Scientist: How does a nanobody grip a largely helical site where greasy and aromatic side chains lie right beside charged ones? The target is a thermonuclease family protein from Brachyspira.

The target sequence is: MDGDTISYNNNLYRFIGIDAPELEQVYGKEARDYVSNLIKNSDKVSMLVSSYDIFDRILCHVLIDDVPLAYYMIEEKLAKETVLKYGDNGFSEIASNIVYLSKFQGRRKFTDPARYRRENR

The starting nanobody is: QVQLQESGGGLVQAGGSLRLSCAASGHTLSVFGMGWFRQAPGKEREFVGAIKQYSGSTSYADSVKDRFTISRDNAKNTVYLEMNNLKPEDTAVYYCAALVSTDGDRSLPSDYDYWGQGTQVTVSS

Computed backbone of the complex, before any changes:
Amino acid sequence: MDGDTISYNNNLYRFIGIDAPELEQVYGKEARDYVSNLIKNSDKVSMLVSSYDIFDRILCHVLIDDVPLAYYMIEEKLAKETVLKYGDNGFSEIASNIVYLSKFQGRRKFTDPARYRRENR
Amino acid sequence: QVQLQESGGGLVQAGGSLRLSCAASGHTLSVFGMGWFRQAPGKEREFVGAIKQYSGSTSYADSVKDRFTISRDNAKNTVYLEMNNLKPEDTAVYYCAALVSTDGDRSLPSDYDYWGQGTQVTVSS
């Protein structure tokens, strides 16, 4: 779907701890394509499911070869950290690492997706 | 703190091959990249190549492109530099370095945060 969601088997999955640019936003398609390529080119993809959000999306971490997808996205500056706003969703170690890695993330390539959504309806 | 230890240097004849290793230890979570640099006597330290931590994307200096390959063994937290078709001008002390920012220019020594002690590579004619 985009850089922080996928659709599979009639379920919507939302990647926790990060917020990627919307598809219409600058780098939105790049974030989507990067996620697709990570899944396609990996030896193993697994999920750590937390819960559902108010839109009935499954909140999860995706692991690419046993490494959280969020770390890859932070490395490429294709996602903003959201742990400080929304909490750890039950995965305190991964959440702490996302916050820590985000301290070393350079300037984001895109406007905060939450701000973009507010300004562009 | 990140500690880096190079190994695998030595004397090799022109046309030969050598593989360098860089073992990383300490607080390596925020290491977003590993780079290889080299310094010949009387010259400034020059970029050889680099690899990103998660994506594994590599880049190389033009002078070593197609002869050198960087790879990573995540289980050992080790990065390798495979050097093939070595030439006398490849003679240098080779350093590995760690970059803890996503913004750094991977080709610039000044952007790297941690350095190993170096390992000597000597290519005889």

Colleague: It has to cover the nonpolar surface while giving nearby polar groups partners. Every structure and binding outcome here is computed, not measured. Numbering runs sequentially along each chain, following no antibody scheme, and each mutant is built on and compared with the best design so far, the reference.

Scientist: In CDR1, Leu29 rests on target Asn97, Tyr100 and Leu101; in CDR3, Val100 touches target Phe104. Does L29I/V100R improve binding?

Colleague: Yes, predicted binding improves, and this becomes the reference. Ile29 meets target Tyr71 and Asn97, and Arg100 stays against target Phe104. Binder Thr102 gains a hydrogen bond to the target's Gln105 backbone, though it and Ser30 lose some packing. Arginine may suit an aromatic neighbour, but neither edit is tested alone.

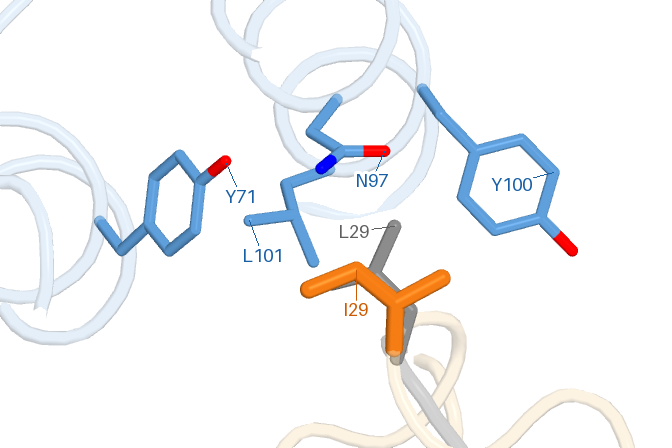
L29I near target Tyr71, Asn97, Tyr100 and Leu101, with the old side chain gray, the new one orange and target residues blue. These views use one predicted model apiece and draw its polar contacts as dashes; the text goes by what most predictions agree on, which may be fewer bonds.

Scientist: In CDR2, Gln53 and Tyr54 hydrogen-bond through their backbones to target Glu75, and Tyr54 lies against target Val67, Tyr71, Tyr72 and Glu75. How does I29L/Q53W/Y54F change binding?

Colleague: It sharply erodes predicted binding. Leu29 regains its earlier contacts, both backbone bonds survive, and Phe54 adds target Leu101. Binder Ser55 trades a hydrogen bond with target Glu76 for one with Glu75. These contacts don't explain so large a loss.

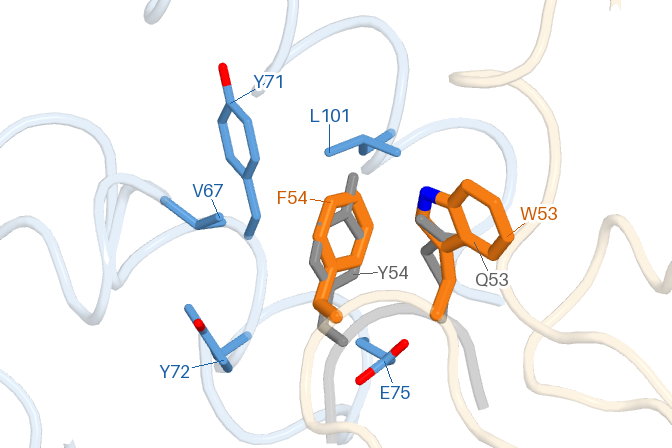
Y54F and Q53W beside target Val67, Tyr71, Tyr72 and Glu75.

Scientist: Binder Ser30 touches target Tyr100, while Ser101 only grazes target Phe104. Changing both along with Tyr54, is S30L/Y54P/S101L a help, a hindrance or neither?

Colleague: A major hindrance in the prediction, which finds no reliable bound arrangement. Proline removes both the aromatic ring and the backbone NH, a plausible cause.

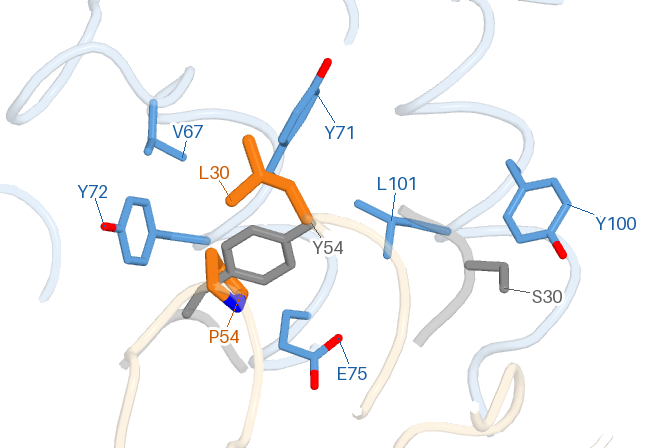
Y54P and S30L with target Tyr71, Tyr72, Glu75 and Tyr100.

Scientist: At those same positions, true or false: S30A/Y54S/S101I costs some binding.

Colleague: True, much of the predicted binding is lost, and the nanobody's placement is uncertain. Serine is probably too small to replace Tyr54, although the other edits may contribute.

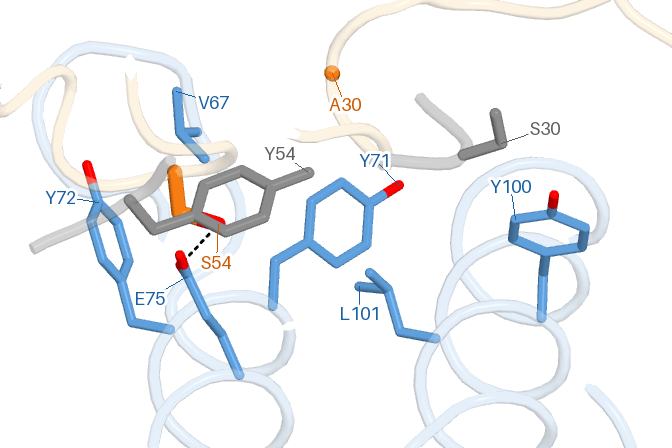
Y54S and S30A with target Tyr71, Tyr72, Glu75 and Tyr100.

Scientist: Binder Lys52 forms a salt bridge with target Glu76, and Thr102 hydrogen-bonds with target Lys77, Phe104 and Gln105. True or false: K52R/Y54Q/T102I makes a weaker binder.

Colleague: True, it is predicted to be far weaker, with no trustworthy complex. Arginine keeps the charge, but losing Tyr54's ring and Thr102's hydroxyl could undermine two loops at once.

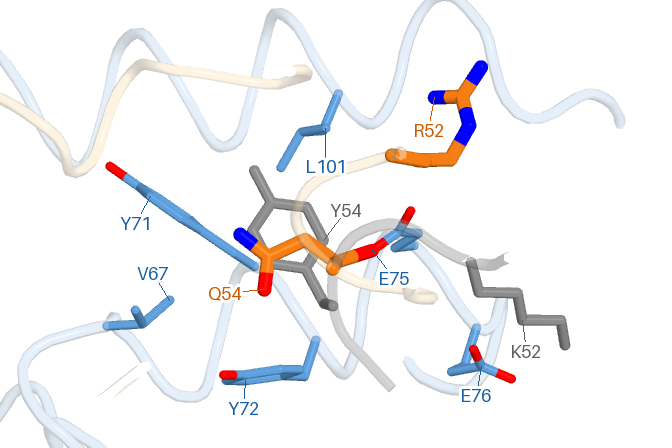
Y54Q and K52R near target Tyr71, Tyr72, Glu75 and Glu76.

Scientist: K52Y/Q53V/T102Q replaces that lysine and threonine, plus the glutamine whose backbone meets target Glu75. Would it count as affinity maturation?

Colleague: No, computed affinity falls steeply, and no dependable pose emerges. Tyr54 is evidently not sufficient by itself; removing the salt bridge may be part of the trouble.

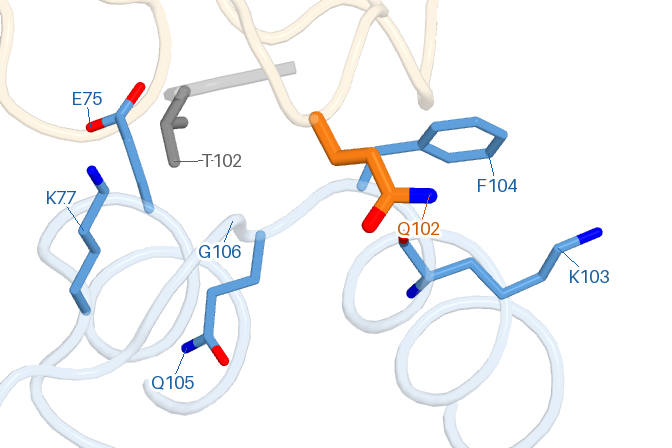
T102Q laid onto the earlier design's pose, near target Glu75, Lys77, Phe104 and Gln105.

Scientist: Binder Gly33 has no steady target contact, unlike Ser30 on target Tyr100 and Tyr54 in its aromatic patch. Does S30G/G33A/Y54F improve binding?

Colleague: No, modelled binding worsens. Gly30 only skims target Tyr100 and Leu101. Phe54 keeps the ring contacts and adds target Leu101, while binder Ser55 again loses its bond to target Glu76. The tyrosine hydroxyl may help position CDR2, or the CDR1 edits may be responsible.

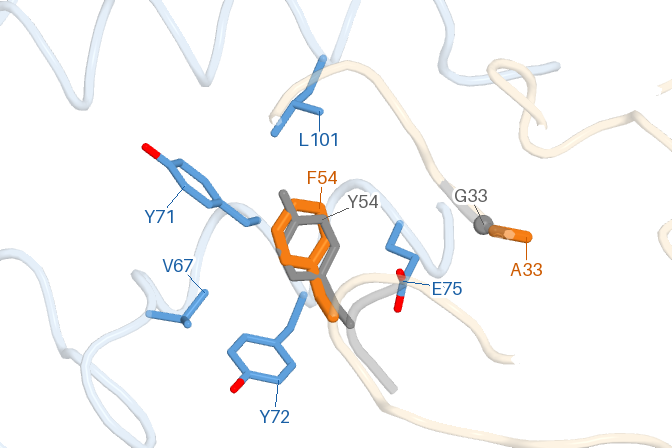
Y54F and G33A with target Val67, Tyr71, Tyr72 and Leu101.

Scientist: Binder Ser55 hydrogen-bonds to target Glu75 and Glu76, and Asp103 to the target's Arg107 backbone. Briefly, what does S30R/S55D/D103Y do?

Colleague: It severely erodes expected binding, leaving the contacts unresolved. Asp55 would put negative charge beside two glutamates, and Tyr103 would remove it near target Lys77. Either could hurt.

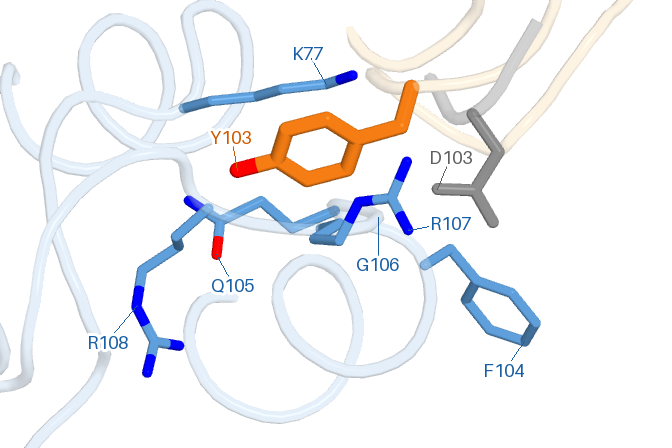
D103Y laid onto the earlier design's pose, near target Lys77, Gly106 and Arg107.

Scientist: K52S/Y54F alters the lysine paired with target Glu76 and the ring against target Tyr71. Help, hindrance or neither?

Colleague: A large predicted hindrance, without a convincing docked structure. Earlier Phe54 mutants still dock, so losing the lysine's salt bridge is the likelier culprit.

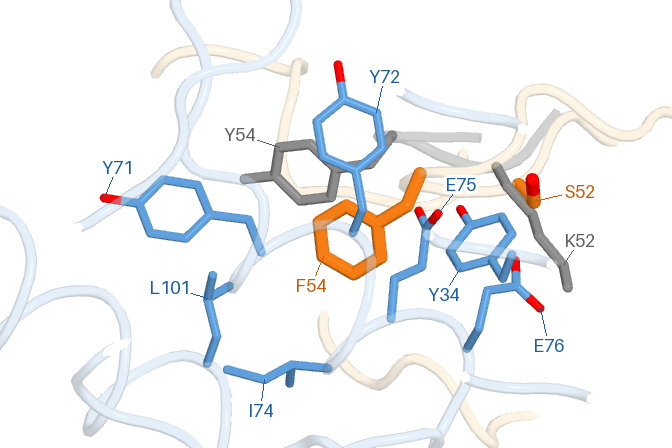
Y54F and K52S laid onto the earlier design's pose, near target Tyr71, Glu75 and Glu76.

Scientist: Binder Phe32 nestles among target Ile74, Glu75, Leu101 and Phe104, while binder Arg106 just brushes that glutamate. True or false: S30N/F32T/R106M sacrifices binding.

Colleague: True, computed binding drops heavily, and the pose is unreliable. Threonine probably cannot cover the largely nonpolar patch under Phe32, though that edit isn't isolated.

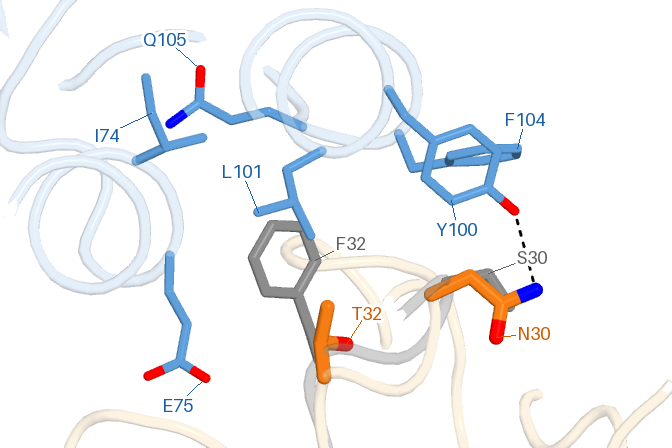
F32T and S30N with target Ile74, Tyr100, Leu101 and Phe104.

Scientist: The reference still has Ser30 on target Tyr100, Ser101 grazing target Phe104, and Thr102 bonded to the target's backbone. True or false: S30T/S101Q/T102N weakens the binder.

Colleague: False, it is predicted to bind more strongly, and all three edits carry forward. Thr30 keeps target Tyr100, Gln101 settles against target Phe104, and Asn102 hydrogen-bonds to the backbones of target Glu75, Phe104 and Gln105. Binder Phe32 and Tyr54 also extend their packing. Asparagine's short amide may bridge these target segments well, but the credit belongs to the set.

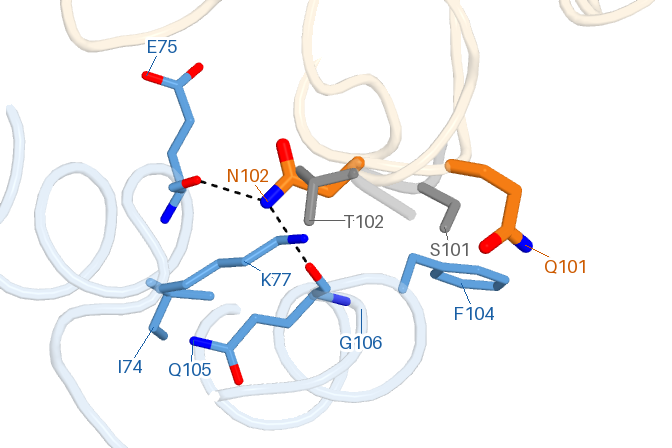
T102N and S101Q beside target Glu75, Phe104 and Gln105.

Scientist: Binder Ile29 touches target Tyr71 and Asn97, Thr30 touches target Tyr100, and Gln53 bonds to target Glu75. Would I29V/T30H/Q53Y mature affinity?

Colleague: Yes, predicted affinity rises, making this the reference. Val29 has little contact, but His30 hydrogen-bonds to target Asn97 while resting on Tyr100. A polar ring can do both jobs, which may explain the gain. Tyr53 keeps the backbone bond, which needs no particular side chain.

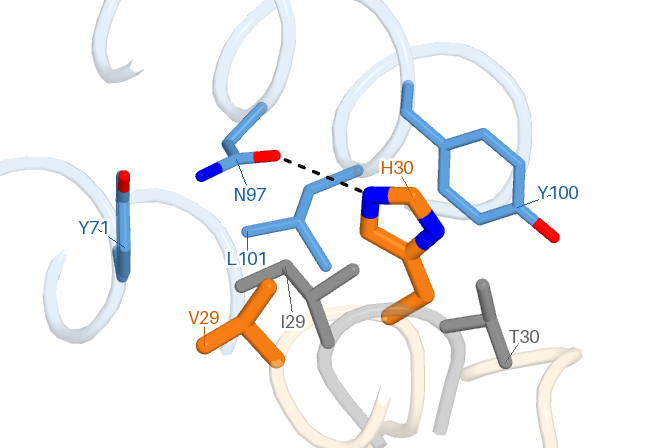
I29V and T30H near target Tyr71, Asn97, Tyr100 and Leu101.

Scientist: Binder Phe32 and Tyr54 now both reach target Leu101, and Asn102 holds the target's backbone. Does F32W/Y54F/N102E improve binding?

Colleague: No, modelled binding is far worse, with no credible placement. Tryptophan may be too bulky, and a glutamate side chain cannot donate hydrogen bonds to backbone carbonyls.

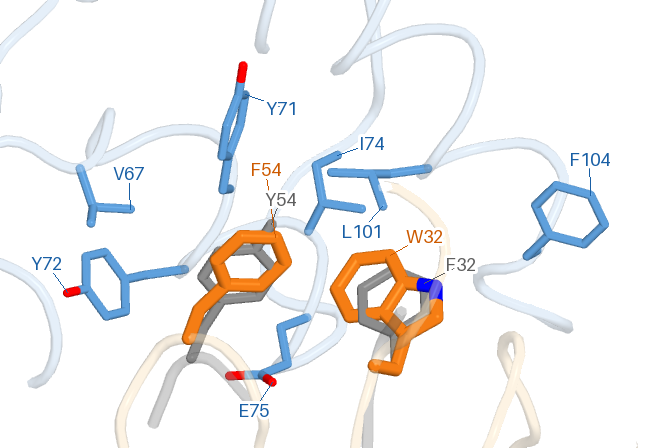
Y54F and F32W among target Tyr71, Ile74, Leu101 and Phe104.

Scientist: Binder Arg100 lies on target Phe104, and Asn102 links target Glu75 and Gln105. How does R100K/N102Q change binding?

Colleague: It greatly erodes predicted binding. Lys100 still touches target Phe104, but Gln102 loses the bond to the target's Gln105 backbone. An extra methylene may misplace the amide, or lysine may suit the ring less than arginine's flat guanidinium does.

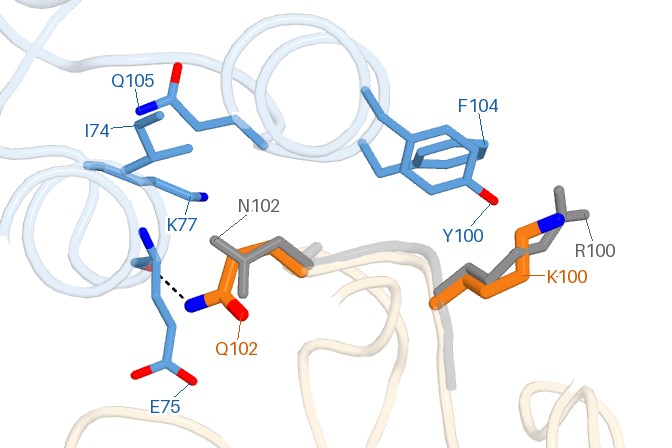
N102Q and R100K beside target Glu75, Phe104 and Gln105.

Scientist: Binder Tyr53 and Tyr54 bond to target Glu75, and Asp103 forms a salt bridge with target Lys77. What is your verdict on Y53T/Y54M/D103L?

Colleague: A serious hindrance to expected binding, with the complex too uncertain to read. Giving up an aromatic anchor and a charge pair together is a likely reason.

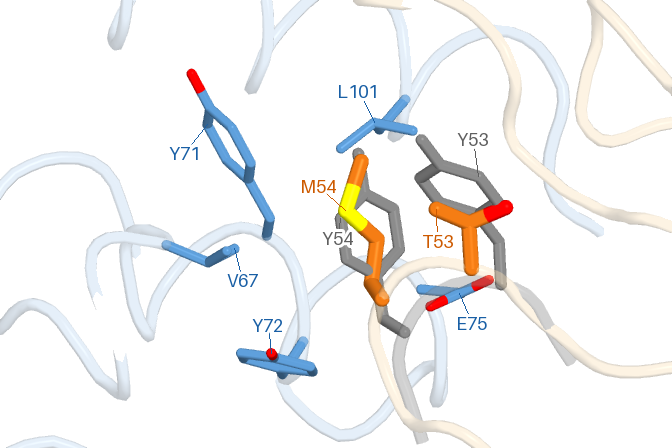
Y54M and Y53T near target Val67, Tyr71, Tyr72 and Glu75.

Scientist: Which design is best overall?

Colleague: The one carrying L29V/S30H/Q53Y/V100R/S101Q/T102N. It has a confidently modelled interface and is predicted to bind far better than the start.

Its sequence is: QVQLQESGGGLVQAGGSLRLSCAASGHTVHVFGMGWFRQAPGKEREFVGAIKYYSGSTSYADSVKDRFTISRDNAKNTVYLEMNNLKPEDTAVYYCAALRQNDGDRSLPSDYDYWGQGTQVTVSS

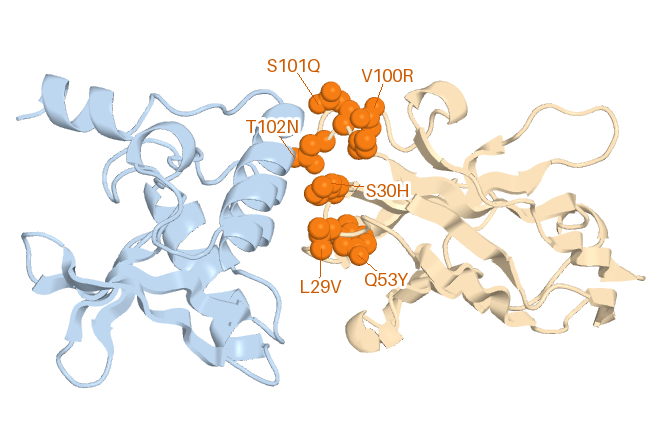
The final complex, with the target pale blue, the binder pale orange and side chains that differ from the start as orange spheres.

Scientist: So what does this target want from a binder?

Colleague: The predictions favor an aromatic core ringed by polar partners. Binder Phe32 covers target Ile74, Leu101 and Phe104, while Tyr54 covers target Val67, Tyr71 and Tyr72. Lys52, Ser55 and the CDR2 backbone answer target Glu75 and Glu76, and Asp103 pairs with target Lys77. They also favor a short hydrogen-bond donor such as asparagine at binder position 102, long polar side chains at 100 and 101 against target Phe104, and histidine at 30.

They argue against replacing Tyr54, even with phenylalanine, resizing Phe32, removing either salt bridge, lengthening residue 102 or placing an acid at 55. Since every mutant combines edits, each of these preferences remains an inference.